# Fitting a helical minibinder to a glutaredoxin domain

A leucine in a loop, flanked by an arginine and a cysteine, marks the site studied here on a glutaredoxin domain-containing protein from an Actinomycetota bacterium. The binder was a miniprotein of 93 residues, built from three helices.

Target sequence: MSDVTVYSTRLCPYCFQARRLLRRHGVEWEEHRLSRRSRERLAELSQGGRTFPQVLIDGRSVGGFAELRGLDRDGTLRQMLGRA

Starting binder sequence: SLPKNLSPKELREKIKYLMEEIRALYRAAVRYEAEDDDEAADRLEDRVEQLMERIFDLADYLSELLGDGDGTIIDEIMKKLAKILDEAIEEAQ

This is the structural model for those sequences.
């Protein structure tokens, strides 16, 4: 079972969409809400990401929502989550 | 609850209405935060998040009805919401 982490912030439309996408895969994730001002901390935690959300799978950053959606659309996300 | 009998036009009108509610609520939340009333600000922001969830439920249904496999409708709505939140902050100034 993959270890999924999401770094999010409050009132973030892309964060809502990332959660909805992960829910559709039936996975659980650990979510950490950060201040919108926490760009350097976000970058440290997400291996360089400076926008919200940032998603990690098994400790590796996959990026934000656009990257997550791209992985979903080409079937890679399903493989990373052990669902394929 | 999702009103499944709405046309695409009615769905867009409902989404637009909810977005204007979000604008007003968030403008007020920013003003309460500036007055150090964090409890009132938090309450309004919780309501904003509830309305965002409802908007995305309606948007998912609209996207399904129109066969939007590229997610163009969802992308449009996300961009509009981000803009509304920014504008509400400026309006609260």
């Amino acid at each position: 079972m993959s270890d999924v982490t999401v770094y999010s912030t409050r009132l973030c439309p892309y964060c809502f969409q990332a959660r909805r996408l992960l829910r559709r895969h039936g996975v659980e994730w650990e979510e950490h809400r950060l201040s919108r001002r926490s760009r350097e901390r976000l970058a440290e935690l997400s291996q360089g990401g400076r926008t919200f959300p940032q998603v990690l799978i098994d400790g590796r950053s996959v990026g934000g929502f656009a990257e997550l959606r791209g992985l979903d659309r080409d079937g890679t996300l399903r493989q990373m989550l052990g669902r394929a | 609850s999702l009103p499944k009998n709405l046309s695409p036009k009615e769905l867009r009108e409902k989404i637009k209405y909810l977005m204007e509610e979000i604008r007003a609520l968030y403008r007020a939340a920013v003003r309460y935060e500036a007055e150090d009333d964090d409890e009132a600000a938090d309450r309004l922001e919780d309501r904003v998040e509830q309305l965002m969830e409802r908007i995305f439920d309606l948007a998912d249904y609209l996207s399904e009805l129109l066969g939007d496999g590229d997610g163009t409708i969802i992308d449009e709505i996300m961009k509009k919401l981000a803009k509304i939140l920014d504008e509400a902050i400026e309006e609260a100034q």

Every effect described here was computed from a predicted structure, and nothing was measured.

In the starting model, the binder's second and third helices covered the target's Leu11, Pro13, Tyr14 and Phe16. Acidic binder residues around this patch paired with the target's Arg10, Arg20 and Arg69. Each mutant was made from the best design so far and compared with it.

## Mutant 1: Leu85

Arginine in place of the binder's Leu85 seemed to help predicted binding greatly. Leucine, in the third helix, had simply rested against the target's Leu11. Arginine kept that contact and added a hydrogen bond to the Leu11 backbone, suggesting that a long side chain with a donor at its tip suited this loop. The target's Arg10 also changed salt-bridge partners, from the binder's Glu45 and Asp46 to Glu33 and Asp38. Arg85 was carried forward.

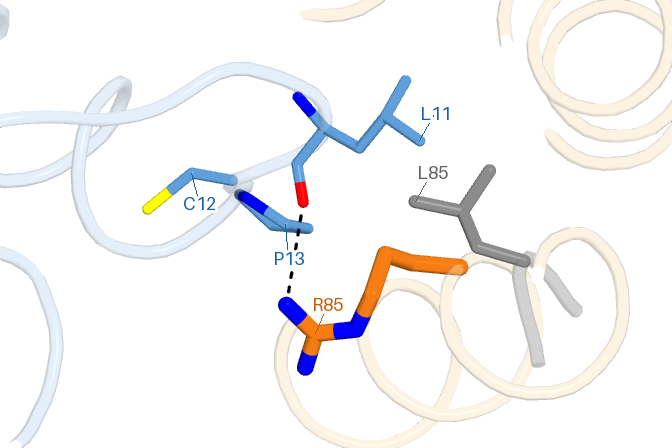
Arginine in place of Leu85 near the target's Leu11, Cys12 and Pro13, with the old side chain gray, the new one orange and target residues blue. Each close-up shows one of several predicted models, with close polar atoms joined by dashes; some don't hold up in repeat predictions, and the text doesn't count them.

## Mutant 2: Asp75

Engineered into the best design so far, threonine in place of Asp75 preserved predicted binding. This third-helix position exchanged a salt bridge with the target's Arg69 for a hydrogen bond to the same residue. A neutral polar partner apparently served as well as a charged one, and Asp75 stayed.

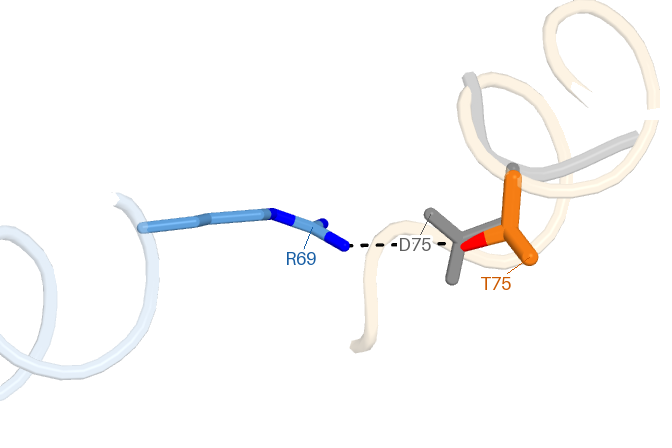
Threonine in place of Asp75, with the target's Arg69.

## Mutant 3: Ala29 and Ala41

Introduced into the binder together, leucine in place of Ala29 and aspartate in place of Ala41 left the computed affinity about the same. Leu29, in the first helix, leaned on the target's Leu11, which alanine had only grazed. Asp41, in the second, formed a salt bridge with the target's Arg10. However, the binder's Asp42 lost its own bridge to Arg10, and Glu45 lost a hydrogen bond to the Leu11 backbone. Gains and losses may have cancelled, and neither replacement was kept.

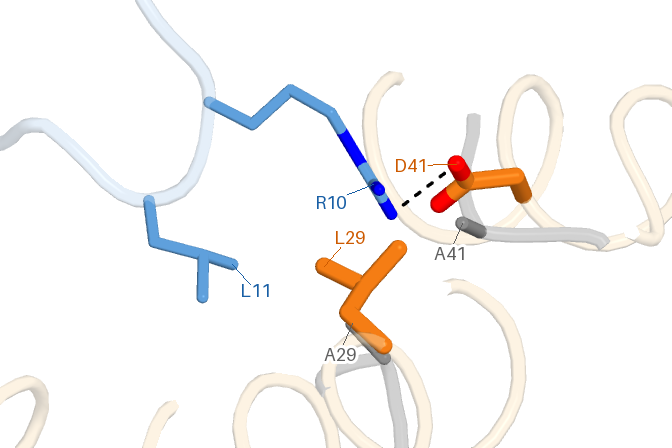
Aspartate in place of Ala41 and leucine in place of Ala29, with the target's Arg10 and Leu11.

## Mutant 4: Met52

In this model, isoleucine in place of Met52 appeared to leave the binder far worse at binding the target. From the second helix, methionine had reached both Pro13 and Phe16 of the target, whereas isoleucine reached only Phe16. Isoleucine branches close to the backbone and may have fitted poorly where a flexible chain had lain. Met52 was retained.

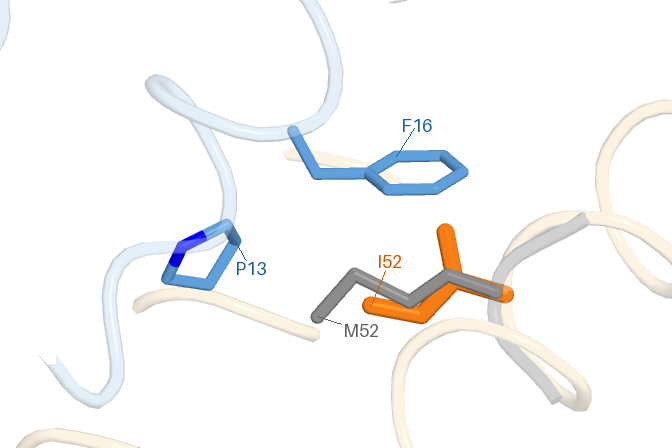
Isoleucine in place of Met52, with the target's Pro13 and Phe16.

## Mutant 5: Met78

Alanine in place of the binder's Met78 seemed to do nothing to predicted binding. Methionine had extended from the third helix across the target's Pro13, Tyr14 and Gln17, while alanine only brushed the last two. New contacts from the binder's Tyr26 to Pro13 and from Ala82 to Tyr14 may have compensated. The replacement was set aside.

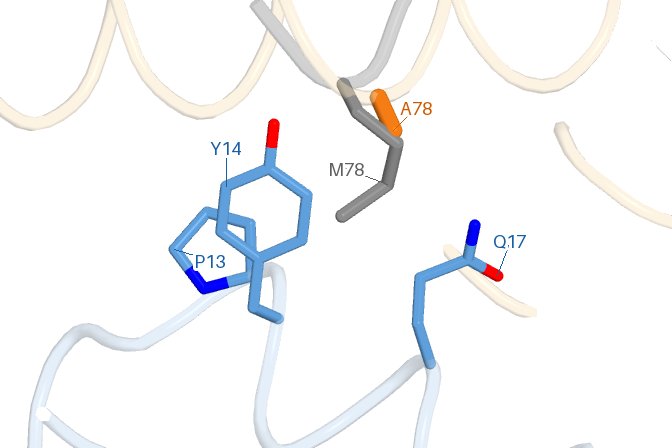
Alanine in place of Met78, with the target's Pro13, Tyr14 and Gln17.

## Mutant 6: Asp38

Tryptophan in place of Asp38, engineered into the best design so far, maintained predicted binding. The ring lay against the target's Arg10 where aspartate had formed a salt bridge, and the binder's Glu33 and Ala41 lost touch with that arginine. Aromatic rings can interact favorably with arginine, which perhaps offset the losses. Asp38 remained.

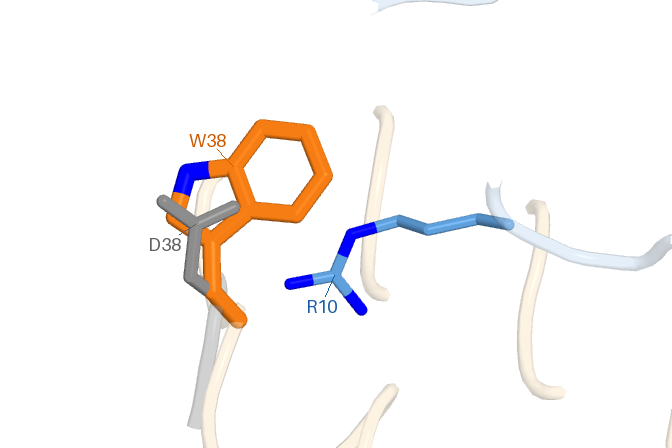
Tryptophan in place of Asp38, with the target's Arg10.

## Mutant 7: Asp75

Introduced into the binder, glutamate in place of Asp75 gave an essentially unchanged predicted affinity. The longer acid formed the same salt bridge with the target's Arg69, whose flexibility could presumably accommodate either length. The replacement was not adopted.

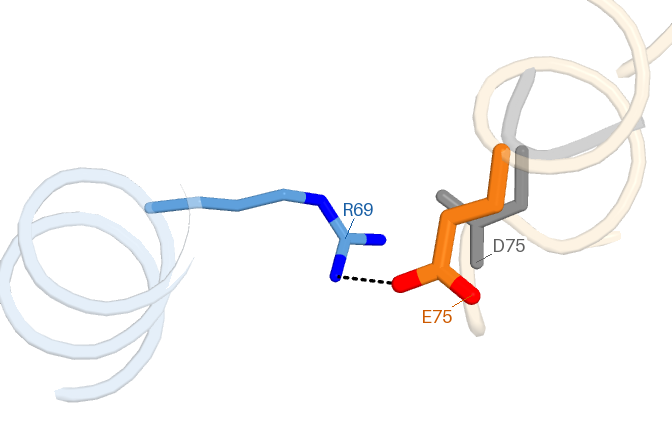
Glutamate in place of Asp75, with the target's Arg69.

## Mutant 8: Ala82

In this model, glycine in place of Ala82 left the binder no better or worse at binding. Alanine, in the third helix, had made only glancing contact with the target's Pro13 and Tyr14, so there was probably little to lose. Glycine still skimmed Pro13, and the binder's Arg85 came near the like-charged Arg36 of the target. Ala82 stayed.

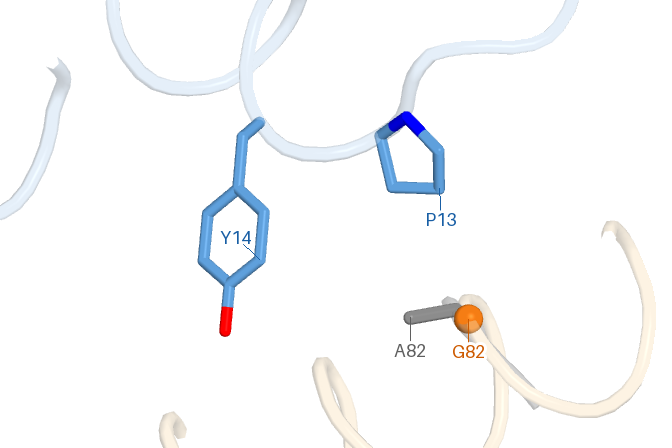
Glycine in place of Ala82, with the target's Pro13 and Tyr14.

## Mutant 9: Asp38 and Ala41

Serine in place of Asp38, combined with leucine in place of Ala41, seemed to make no difference to predicted binding. The target's Arg10 lost its salt bridges to binder positions 33 and 38 but gained one to Glu45, and it rested against Leu41 as it had against alanine. This arginine again appeared able to switch between neighboring acids. Neither replacement went forward.

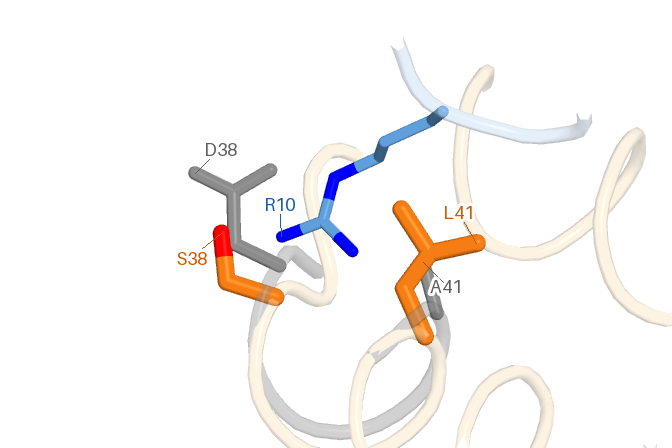
Leucine in place of Ala41 and serine in place of Asp38, with the target's Arg10.

## Mutant 10: Glu45 and Met78

Engineered into the best design so far, aspartate in place of Glu45 and valine in place of Met78 tightened predicted binding. Both shorter side chains kept their predecessors' contacts. Asp45 lay against the target's Arg10 and Leu11 and hydrogen-bonded to the Leu11 backbone, while Val78 met the target's Pro13, Tyr14 and Gln17.

Elsewhere, the binder's Ala29 settled against Leu11. Its loop residue Asp70 traded a backbone hydrogen bond with the target's Arg73 for one with Arg69 and gained a salt bridge to Arg73. Shorter side chains may have allowed a closer fit, although neither replacement could be credited alone. Both were carried forward.

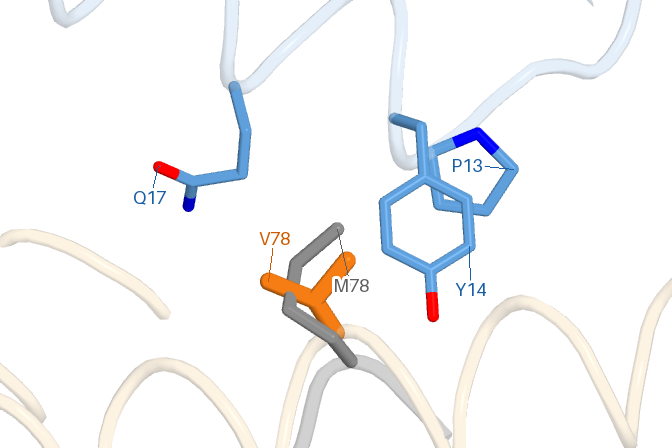
Valine in place of Met78, with the target's Pro13, Tyr14 and Gln17.

## Mutant 11: Tyr26

Introduced into the binder, phenylalanine in place of Tyr26 conserved the computed affinity. This first-helix ring contacted the target's Leu11 with or without its hydroxyl, which therefore seemed dispensable. Farther away, the binder's Asp70 lost its bridge to the target's Arg73, and Gly71 lost a backbone hydrogen bond to the target's Arg69. This mutant was not kept.

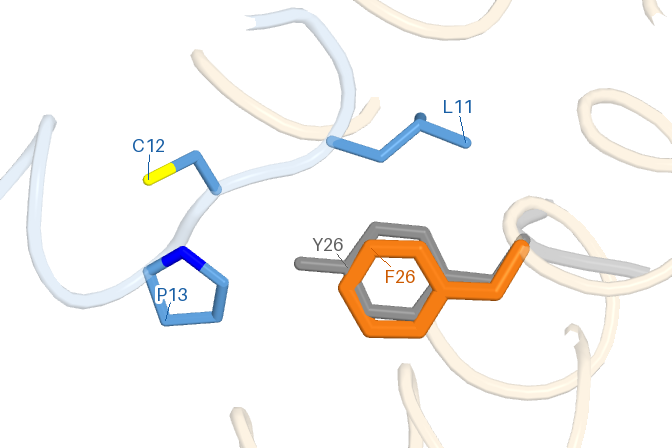
Phenylalanine in place of Tyr26, with the target's Leu11, Cys12 and Pro13.

## Mutant 12: Tyr26 and Ile74

In this model, phenylalanine in place of Tyr26 together with serine in place of Ile74 appeared to make the binder better at binding. Phe26 now reached the target's Pro13 as well as Leu11. Ser74, in the third helix, only grazed the target's Gln17, as isoleucine had.

Because phenylalanine alone had been neutral, the serine evidently made the difference, at least alongside Phe26. Its own contacts did not explain why, though removing bulk may have let the helices settle differently. Both replacements were carried forward.

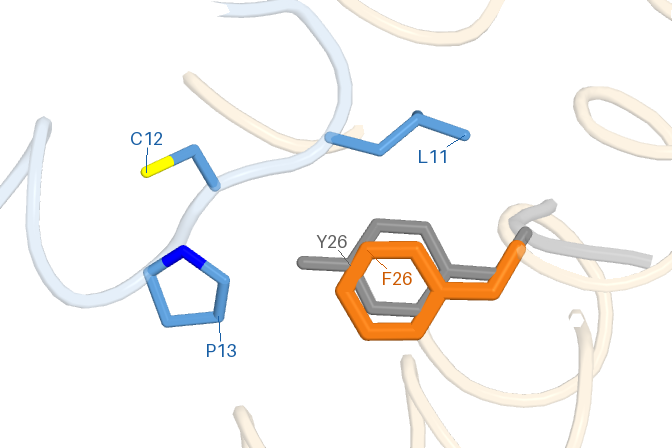
Phenylalanine in place of Tyr26, with the target's Leu11, Cys12 and Pro13.

## Mutant 13: Met52

Tryptophan in place of the binder's Met52 seemed to hurt predicted binding. The large ring kept methionine's contacts with the target's Pro13 and Phe16 and added Leu11 and Cys12, but the binder's Phe26 lost its hold on Pro13. Tryptophan may have crowded this part of the interface, so that touching more residues brought no benefit. Met52 stayed.

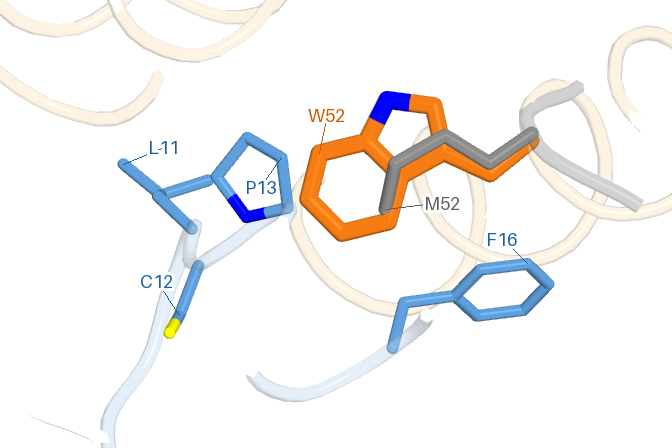
Tryptophan in place of Met52, with the target's Leu11, Cys12, Pro13 and Phe16.

## Mutant 14: Glu49

Engineered into the best design so far, arginine in place of Glu49 preserved predicted binding. Glutamate, in the second helix, had formed a salt bridge with the target's Arg19. Arginine put a like charge near Arg19 but also lay against the target's Phe16. Tolerance of this charge reversal suggested that the bridge contributed little. Glu49 was retained.

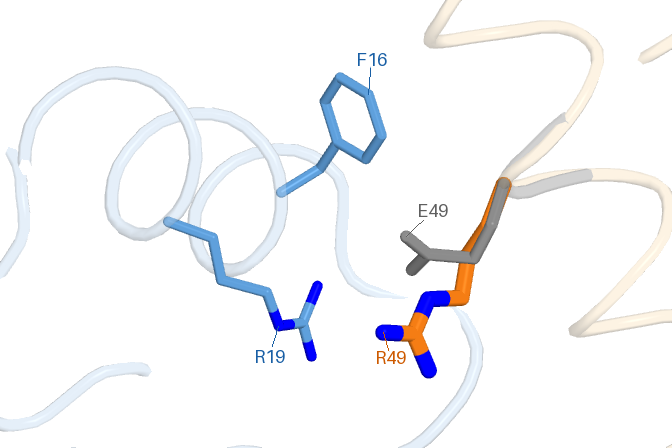
Arginine in place of Glu49, with the target's Phe16 and Arg19.

## Mutant 15: Glu49 and Glu90

Introduced into the binder, aspartate in place of Glu49 and alanine in place of Glu90 gave much the same predicted affinity. Asp49 kept the bridge to the target's Arg19 and also touched Phe16. Position 90, near the end of the third helix, had no lasting contact with the target in either form. Neither replacement was kept.

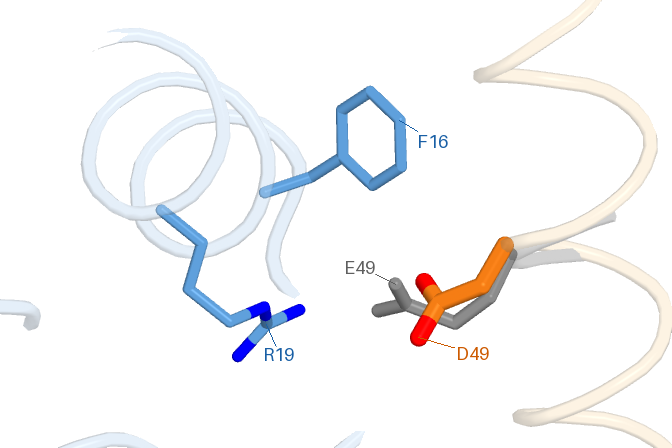
Aspartate in place of Glu49, with the target's Phe16 and Arg19.

## Mutant 16: Glu49

In this model, asparagine in place of Glu49 left the binder about as good at binding as before. The neutral amide gave up the bridge to the target's Arg19 and rested against Phe16. With acidic, basic and neutral residues all faring alike, charge seemed unimportant here. Glu49 again stayed.

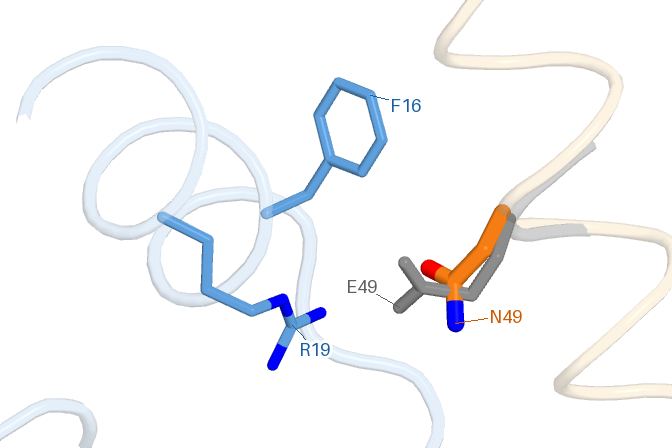
Asparagine in place of Glu49, with the target's Phe16 and Arg19.

## Mutant 17: Asp60 and Leu81

Tyrosine in place of Asp60, with phenylalanine in place of Leu81, seemed to hurt predicted binding severely. Tyr60, in the second helix, lost the salt bridge to the target's Arg20 and found no stable partner. Phe81, in the third, contacted the target's Pro13 as leucine had, but the binder's Phe26 no longer did. Backbone hydrogen bonds from the binder's Phe56 and Asp70 to the target's Arg20 and Arg69, respectively, also disappeared. The lost charge, crowding near Pro13 or both could have been responsible, and the pair was discarded.

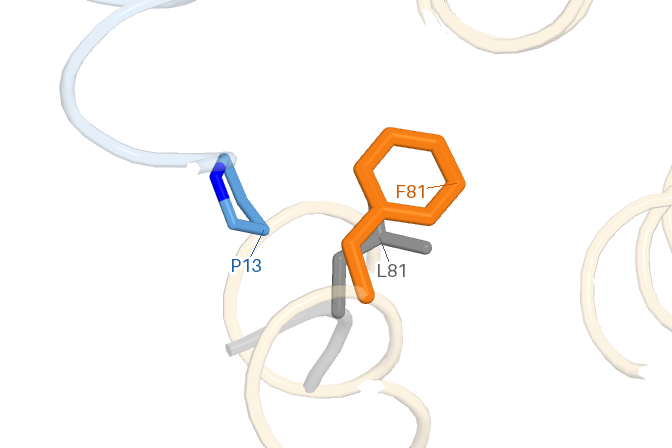
Phenylalanine in place of Leu81, with the target's Pro13.

## Mutant 18: Met52 and Lys79

Engineered into the best design so far, leucine in place of Met52 and glutamine in place of Lys79 preserved predicted binding. Gln79, like lysine, only skimmed the target's Tyr14. Leu52 kept contact with the target's Phe16 but not Pro13, just as isoleucine had. Losing Pro13 was thus unlikely to explain isoleucine's large penalty by itself. Side-chain shape was a more plausible cause, although the two mutants also differed elsewhere. Neither replacement was adopted.

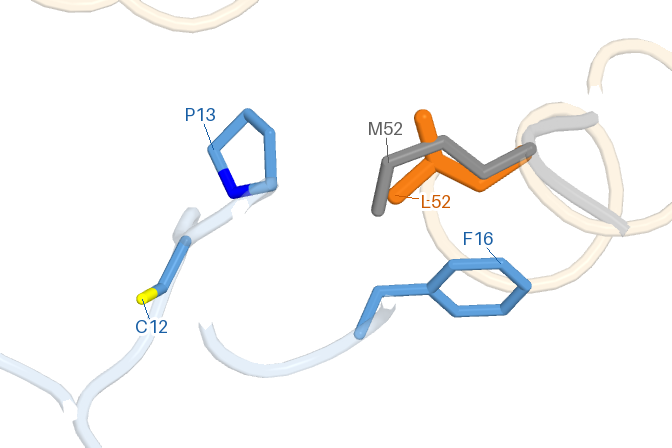
Leucine in place of Met52, with the target's Cys12, Pro13 and Phe16.

## The resulting design

The best design overall was mutant 12, which carried Phe26, Asp45, Ser74, Val78 and Arg85. It was predicted to bind far better than the starting design, and its interface was modelled with confidence.

Final binder sequence: SLPKNLSPKELREKIKYLMEEIRALFRAAVRYEAEDDDEAADRLDDRVEQLMERIFDLADYLSELLGDGDGTISDEIVKKLAKIRDEAIEEAQ

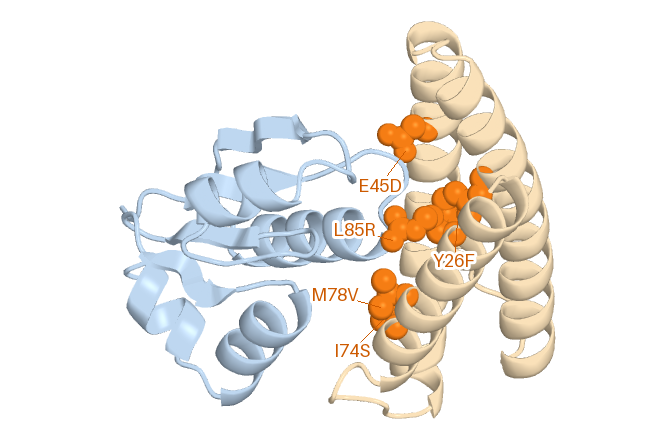
The whole final complex, with the target pale blue, the binder pale orange and the side chains that differ from the start shown as orange spheres.

## What the target wants from a binder

The predictions favored close nonpolar cover for the target's Leu11, Pro13, Tyr14 and Phe16, supplied by the binder's Phe26, Met52, Phe56, Val78 and Leu81. They also favored hydrogen bonds to the Leu11 backbone, from Asp45 and especially from Arg85, the only replacement that gave a large predicted gain alone. Smaller side chains did well in combination: aspartate at binder position 45 with valine at 78, and serine at 74 with phenylalanine at 26.

Around this center, the target's arginines were met by binder acids, with Glu33, Asp38 and Asp42 at Arg10, Glu53, Asp57 and Asp60 at Arg20, and Asp70 and Asp75 at Arg69 and Arg73. Individual charges at binder positions 38, 49 and 75 could be exchanged without predicted cost.

Binder position 52 was more selective, and the predictions favored methionine there or, apparently, leucine. They argued against isoleucine or tryptophan at that position, and against combining tyrosine at 60 with phenylalanine at 81.